# A helical minibinder on a HIRAN domain-containing protein

The starting design is a 92-residue minibinder that lays its first two helices against a HIRAN domain-containing protein from Curtobacterium sp. MCPF17_047.

Target sequence: MTADLRPLGGARLRIVGTAHVVPHSKRKTVGGDAYMLVREPKNQHDLNAVAVYDATRKVGYLARAKAASYAPQLDRIGAKGYRVAGEPPVDSMKLWVVLPPIAALRAYPTVERGGPTNKV

Starting binder: SEEELLFEIMVYIQSQRDRILASDLPEEVKADLAALFEEVTEIRAGRDLEAVLDAGERLFRRQRELTGSPDADRNLRTLARFRRKVRAERAR

In silico complex, binder last:
Amino acid sequence: MTADLRPLGGARLRIVGTAHVVPHSKRKTVGGDAYMLVREPKNQHDLNAVAVYDATRKVGYLARAKAASYAPQLDRIGAKGYRVAGEPPVDSMKLWVVLPPIAALRAYPTVERGGPTNKV
Amino acid sequence: SEEELLFEIMVYIQSQRDRILASDLPEEVKADLAALFEEVTEIRAGRDLEAVLDAGERLFRRQRELTGSPDADRNLRTLARFRRKVRAERAR
């Protein structure tokens, strides 16, 4: 189950690490006006890692300091992915997401895990 | 929804790409598999769930051919589960 965080608004943040995850030949094909955040709690480099996906592939991560701030709230919410807004690139390879304020995330409800089996 | 399934399939396949590229496999094997992963992302842009599953299957069958790893068999079983979910979603 995914959570749509776009209604919460927020401020833009640079997506980092794109050169490590996207082949150079594809760098002009990535990005858009919407992204999905995906927690990687077993990431060997950062247990707070928050990956960023566009419509087709992983395109980077939140910066380490932001990941440390956001990861606990994302883990409390418990979704498989968190939809956020982005800014499509214009004459630049820089990619930007719009992150909600932490206070808004604290108020966001924990999602119910799991579609049940066909029970009421 | 089909959109959520497409996303879940994409994240799964991406996680396997990350594993493959971080592994001790020969660079030639990694390059072969990475090229197939790029084909999956191109097909993903077309948003055809069955085509994405077919491309993922080609990727993981090639992984099995090149590595013999139990990971490839697990990946193929995981795609089979996704395909069943896609078909159940379409049947309502």
């Amino acid at each position: 189950m995914t959570a749509d965080l776009r209604p919460l608004g927020g401020a833009r943040l640079r997506i980092v690490g794109t050169a490590h995850v996207v082949p150079h030949s594809k760098r002009k094909t990535v990005g858009g006006d919407a992204y999905m955040l995906v927690r990687e709690p077993k990431n060997q480099h950062d247990l707070n890692a928050v990956a960023v996906y566009d419509a087709t592939r992983k395109v980077g991560y939140l910066a380490r300091a932001k990941a440390a701030s956001y990861a606990p709230q994302l883990d409390r919410i418990g979704a498989k992915g968190y939809r956020v807004a982005g800014e499509p690139p214009v004459d630049s390879m820089k990619l930007w997401v719009v992150l909600p304020p932490i206070a808004a995330l604290r108020a966001y409800p924990t999602v119910e895990r799991g579609g049940p089996t066909n029970k009421v | 929804s089909e959109e959520e399934l497409l996303f879940e399939i994409m994240v799964y396949i991406q996680s396997q790409r990350d594993r493959i590229l971080a592994s001790d496999l020969p660079e030639e094997v990694k390059a072969d598999l990475a090229a197939l992963f790029e084909e999956v992302t191109e097909i993903r842009a077309g948003r055809d769930l069955e085509a994405v599953l077919d491309a993922g299957e080609r990727l993981f069958r090639r992984q099995r051919e090149l590595t013999g790893s139990p990971d490839a068999d697990r990946n193929l079983r995981t795609l089979a589960r996704f395909r069943r979910k896609v078909r159940a979603e379409r049947a309502r």

Helix 1 sets Phe7, Met10 and Val11 against a patch formed largely by the target's strand residues Met36, Val38 and Tyr53. Helix 2 offers acidic side chains to target Lys26 and Arg57 and passes the loop carrying target Ala55 and Thr56. All structures and binding effects here are model predictions, and experiments might show something different.

Each trial modifies the baseline, meaning the best design so far.

## The polar rim

Trial 1 combines p.Glu4Arg and p.Glu42Asp. Binder Glu4 grazes target Thr2, while Glu42 forms a salt bridge with target Lys26. The predicted outcome is no real difference in binding, so the baseline stays. Arg4 rests against target Met1, and Asp42 keeps the bridge, suggesting that either acid can reach the lysine.

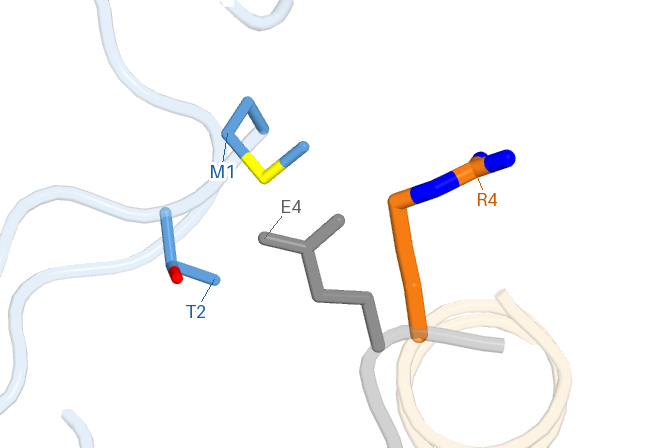
The p.Glu4Arg change, with the old side chain in gray, the new one in orange and target Met1 and Thr2 in blue. These views use one predicted model apiece and draw its polar contacts as dashes; only those that persist from model to model count as bonds in the text.

Trial 2 makes p.Gln14Lys and p.Asp18Glu in helix 1. Binder Gln14 lies against target Tyr53 and Lys58 and hydrogen-bonds to the latter's backbone; binder Asp18 pairs with the same lysine, close to target Glu40. Introduce both and predicted binding declines steeply. No reliable pose emerges, but a lysine at position 14 may be repelled by target Lys58.

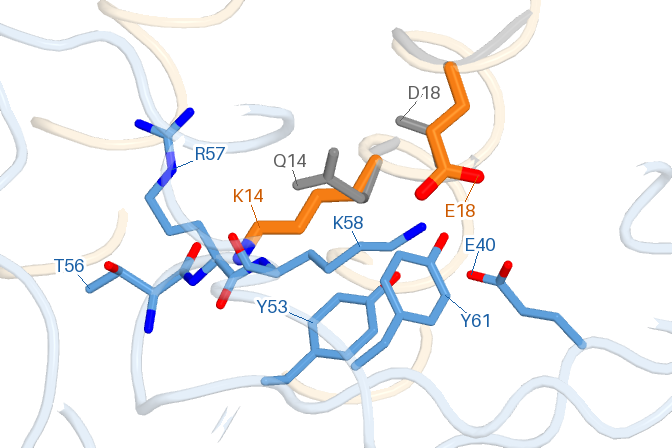
The p.Gln14Lys and p.Asp18Glu variant laid onto the earlier pose, with target Glu40, Tyr53, Arg57 and Lys58.

Trial 3 pairs p.Glu4Asp with p.Ala45Asn, at binder positions that only brush target Thr2 and Thr56, respectively. This variant is predicted to bind far less strongly than the baseline. Its placement is uncertain, and such light contacts hardly explain the drop. Both new residues are poorer helix formers, which may contribute.

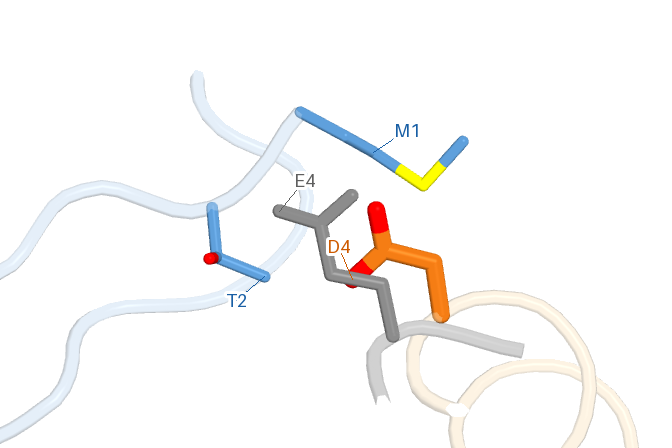
The p.Glu4Asp change beside target Met1 and Thr2.

## The hydrophobic patch

Trial 4 makes p.Met10Phe and p.Val11Met. Binder Met10 contacts target Tyr53 and Thr56, and Val11 sits on target Val38 and Tyr53. The computed outcome is a large loss of binding. There is no dependable pose to inspect, though a rigid ring and a longer side chain together could crowd the helix off the strands.

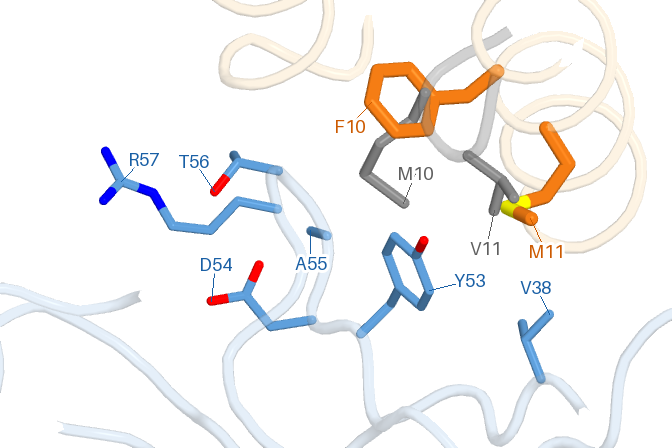
The p.Met10Phe and p.Val11Met changes with target Val38, Tyr53 and Thr56.

Trial 5 tries p.Met10Asp at that same methionine, along with p.Arg44Gln. Binder Arg44 hydrogen-bonds to the backbone of target Ala55 and leans on target Thr56. Make these changes and you get a sharp decline in modelled binding. The binder cannot be placed with confidence. Putting a carboxylate against target Tyr53 may be costly, but its effect cannot be separated from the glutamine's.

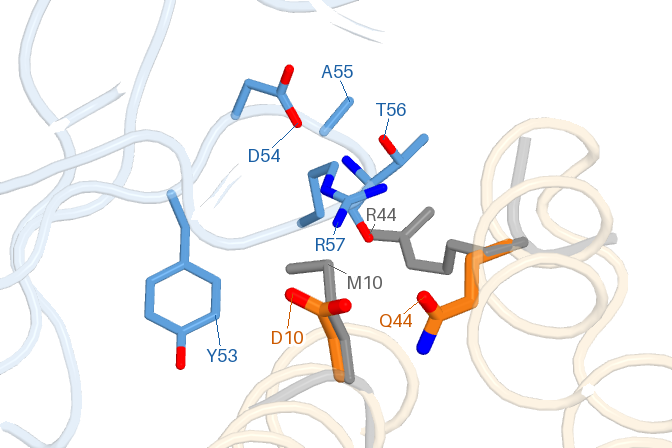
The p.Met10Asp and p.Arg44Gln variant laid onto the earlier pose, with target Tyr53, Ala55 and Thr56.

Trial 6 tests p.Phe7Met alone. The binder's ring nestles among target Thr2, Met36, Val38 and Gly81. The variant is expected to bind much more weakly than the baseline, which is still the starting design. No convincing pose is found. Since methionine is also hydrophobic, the site probably depends on the ring's broad, flat shape.

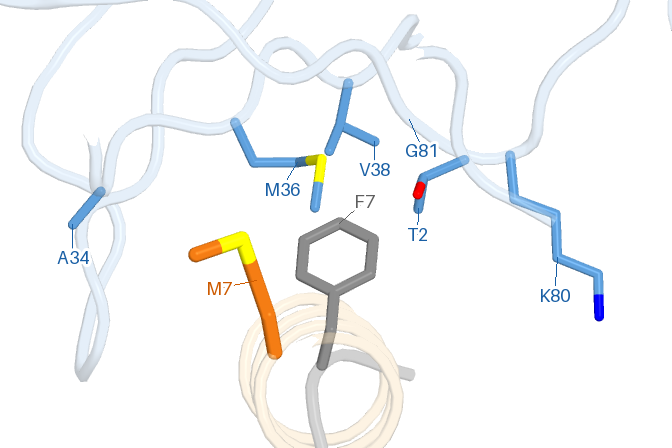
The p.Phe7Met change among target Thr2, Met36, Val38 and Gly81.

## The end of helix 2 and its loop

Trial 7 combines p.Glu42Asp and p.Arg44Ala, replacing the binder acid that bridges to target Lys26 and the arginine that engages target Ala55 and Thr56. The outcome is a large predicted gain in binding, and both changes enter the baseline.

Asp42 keeps the bridge and Ala44 still touches target Thr56. Binder Arg47 takes over the hydrogen bond to the target's Ala55 backbone, while the binder's Thr41 and Glu38 backbone gain hydrogen bonds to target Lys26. In exchange, binder Met10 leaves target Tyr53 and Thr56, and binder Arg17 loses its bond to the backbone of target Val21. The shorter side chains plausibly let helix 2 seat better. Trial 1 hints that Asp42 is insufficient by itself, but neither change is tested alone.

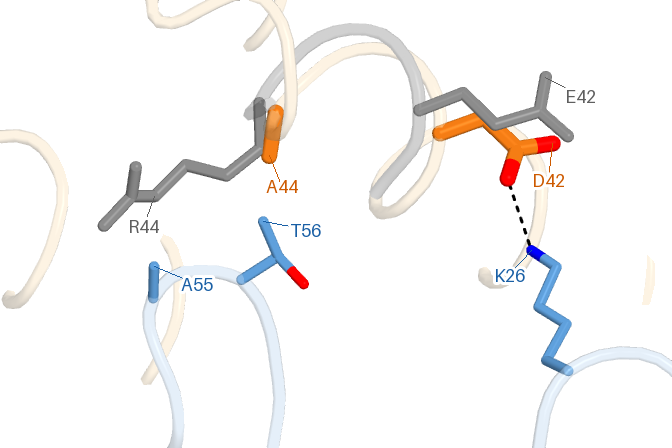
The p.Arg44Ala and p.Glu42Asp changes with target Lys26, Ala55 and Thr56.

Trial 8 makes p.Arg47Gly, at the binder loop residue now bonded to the backbone of target Ala55. Introduce glycine and predicted binding declines. Gly47 has no lasting target contact, and binder Thr41 loses its bond to target Lys26. The arginine may steady this whole end of the interface, although glycine's flexibility could also matter.

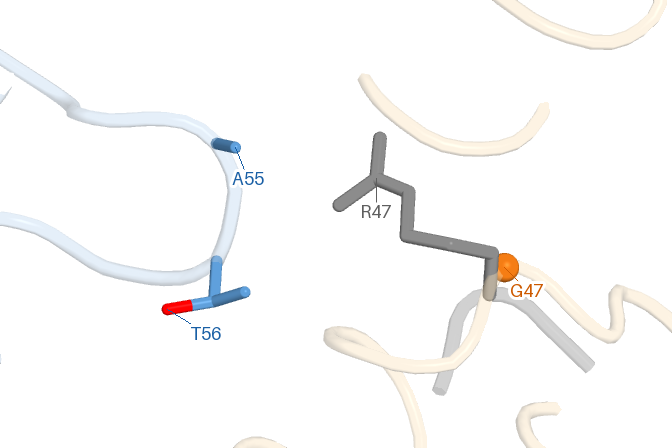
The p.Arg47Gly change near target Ala55 and Thr56.

## Helix 1 and outlying helix 3

Trial 9 pairs p.Glu8Ala with p.Gln14His. Binder Glu8 makes a salt bridge with target Lys80, and Gln14 still engages target Tyr53 and Lys58. In the prediction, the variant binds less strongly than the baseline. Ala8 makes no stable contact, and His14 rests on target Arg57 instead. The pose shifts, bringing binder Met10 and Thr41 onto target Thr56 but costing the hydrogen bonds to target Lys26 and Phe7's contact with target Gly81. Either original residue may help keep the binder in register.

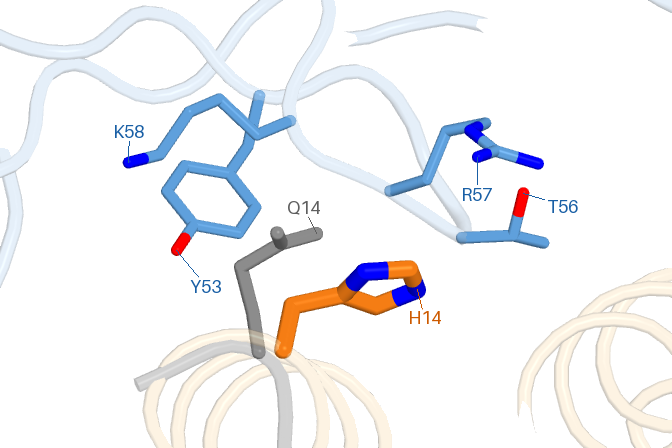
The p.Gln14His change with target Tyr53, Thr56, Arg57 and Lys58.

Trial 10 makes p.Arg58Ala in the binder's helix 3, where the arginine has no persistent target contact. The computed outcome is essentially unaltered binding, and the change is not kept. Alanine makes no contact either, and although binder Thr41 slips off target Arg57, the arginine looks dispensable.

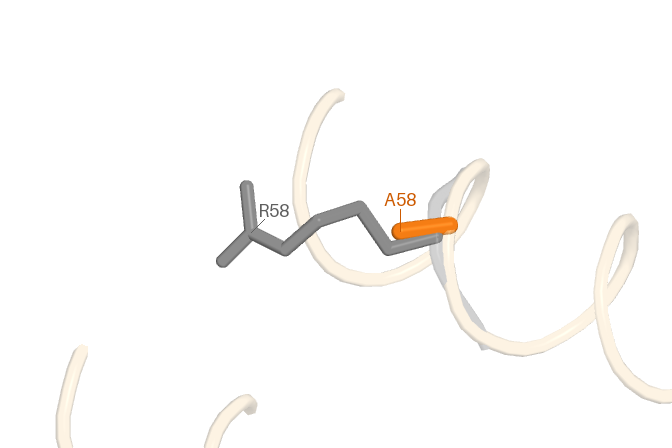
The p.Arg58Ala change, with no target residue close enough to draw.

Trial 11 combines p.Glu4Asp and p.Phe7Tyr. In this baseline, binder Glu4 hydrogen-bonds to target Thr2, and Phe7 occupies its site over target Met36 and Val38. Put both in and modelled binding falls a long way. Asp4 bridges to target Arg83, while Tyr7 keeps target Met36 but trades its other partners for target Asp54 and Ala55. Binder Met10 regains target Thr56, yet the binder loses Glu8's bridge to target Lys80 and the hydrogen bonds from Gln14 and the Glu38 backbone. The added hydroxyl may not fit, though Asp4, also present in trial 3, could be responsible.

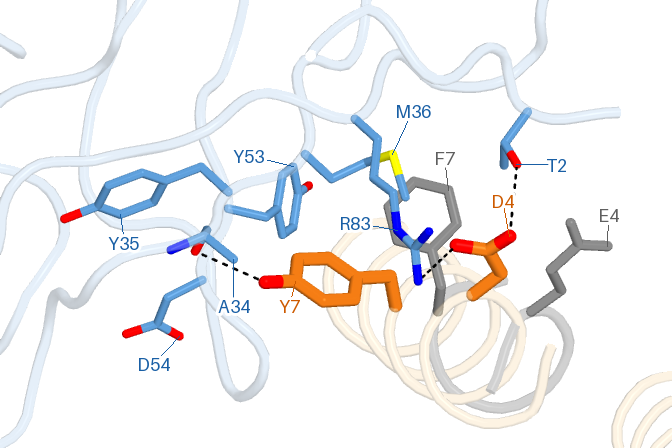
The p.Phe7Tyr and p.Glu4Asp changes with target Thr2, Met36, Asp54 and Arg83.

## Across both contact helices

Trial 12 tests p.Ala45Met, where the binder's alanine just skims target Thr56. The variant is predicted to bind more weakly than the baseline. Methionine gets no better purchase on the threonine, and binder Arg47 loses its bond to target Ala55. As may also be true of asparagine in trial 3, the extra bulk seems to disturb the neighbouring loop.

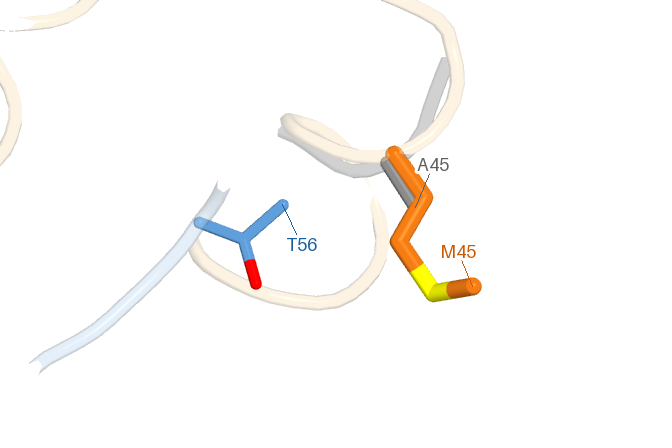
The p.Ala45Met change beside target Thr56.

Trial 13 makes p.Glu8Asp and p.Val11Leu. Binder Glu8 pairs with target Lys80, and Val11 covers target Val38 and Tyr53. The modelled outcome is a loss of binding. Both replacements keep those partners, but binder Glu4 loses its bond to target Thr2, and Phe7 comes away from target Thr2 and Gly81. Altered side-chain lengths probably displace the start of helix 1.

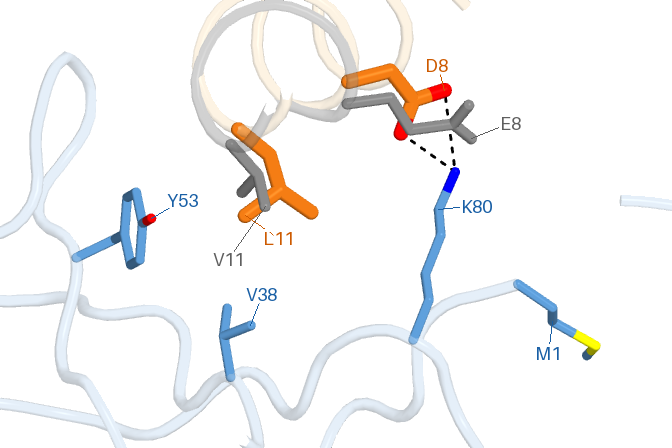
The p.Val11Leu and p.Glu8Asp changes with target Met1, Val38, Tyr53 and Lys80.

Trial 14 combines p.Asp42Glu, at the binder's bridge to target Lys26, with p.Arg58Glu, away from the interface. Introduce the pair and expected binding declines. Binder Glu58 stays out of contact and Glu42 keeps the bridge, but target Lys26 loses its hydrogen bonds to binder Glu38 and Thr41, and its packing against that glutamate. The shorter acid may position the lysine better once Ala44 is present, though the charge reversal could contribute.

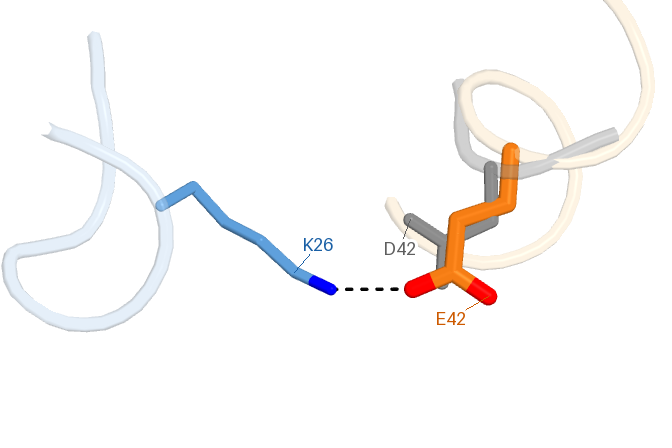
The p.Asp42Glu change beside target Lys26.

Trial 15 tests p.Gln14Leu alone, at the binder residue that rests on target Tyr53 and bonds to the backbone of target Lys58. By prediction, this variant binds far less strongly than the baseline. No trustworthy pose results. Leucine is similar in size but its side chain cannot hydrogen-bond, which, with the lysine and histidine variants, suggests a specific need for the amide.

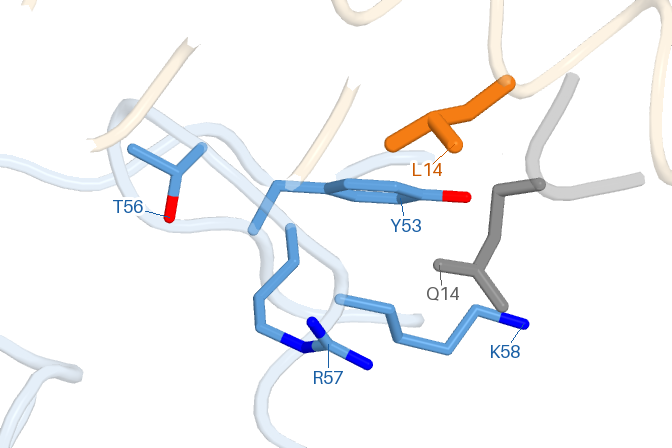
The p.Gln14Leu change with target Tyr53, Thr56, Arg57 and Lys58.

## Where the loop meets helix 3

Trial 16 makes p.Leu49Pro at the start of the binder's helix 3, where leucine has no regular contact with the target. The outcome is a predicted gain in binding, and the change is kept. Proline stays off the target too, but binder Arg47 now lies against target Ala55 as well as bonding to it. Proline is often comfortable in a helix's first turn, and its rigidity may organize the preceding loop.

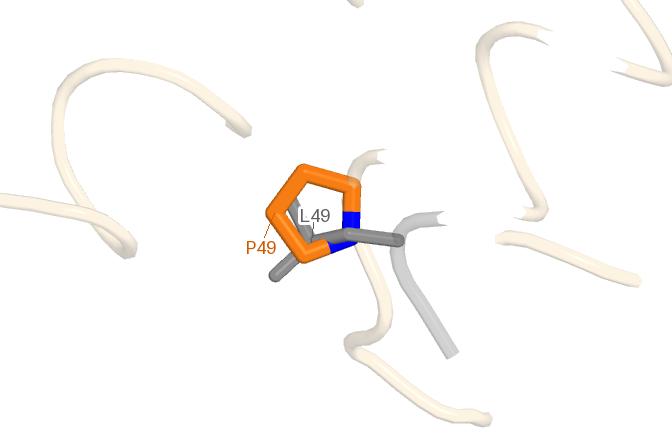
The p.Leu49Pro change, with no target residue near enough to draw.

## The whole interface

The best design carries p.Glu42Asp, p.Arg44Ala and p.Leu49Pro. It is predicted to bind far better than the start, with a confidently modelled interface.

Final binder: SEEELLFEIMVYIQSQRDRILASDLPEEVKADLAALFEEVTDIAAGRDPEAVLDAGERLFRRQRELTGSPDADRNLRTLARFRRKVRAERAR

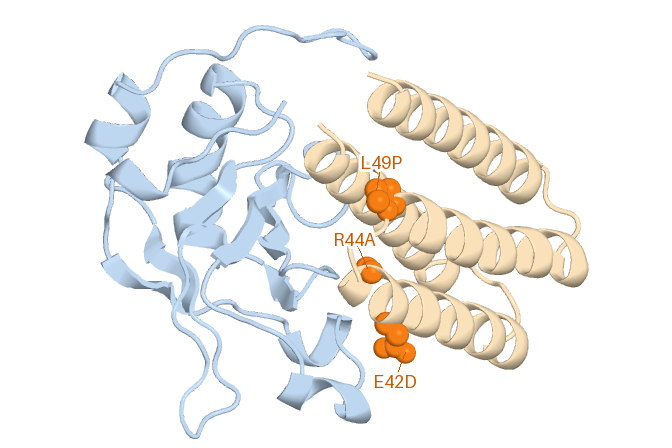
The final complex, with the target pale blue, the binder pale orange and side chains that differ from the start as orange spheres.

On helix 1, the predictions favor phenylalanine at position 7 and a compact valine at 11 over target Met36, Val38 and Tyr53, with glutamine at 14 reaching the backbone of target Lys58. Binder Glu8 and Asp18 flank these contacts, pairing with target Lys80 and Lys58.

On helix 2, they favor Glu38, Thr41 and Asp42 gathered around target Lys26, and small residues at 44 and 45 beside target Thr56. Beyond it, they prefer arginine at 47 against target Ala55, with proline at 49.

The predictions argue against replacing the binder's ring at 7 or amide at 14, adding bulk at 45, or putting glycine at 47. Larger residues at 11 and aspartate at 4 also look unfavorable, though that evidence comes only from paired changes.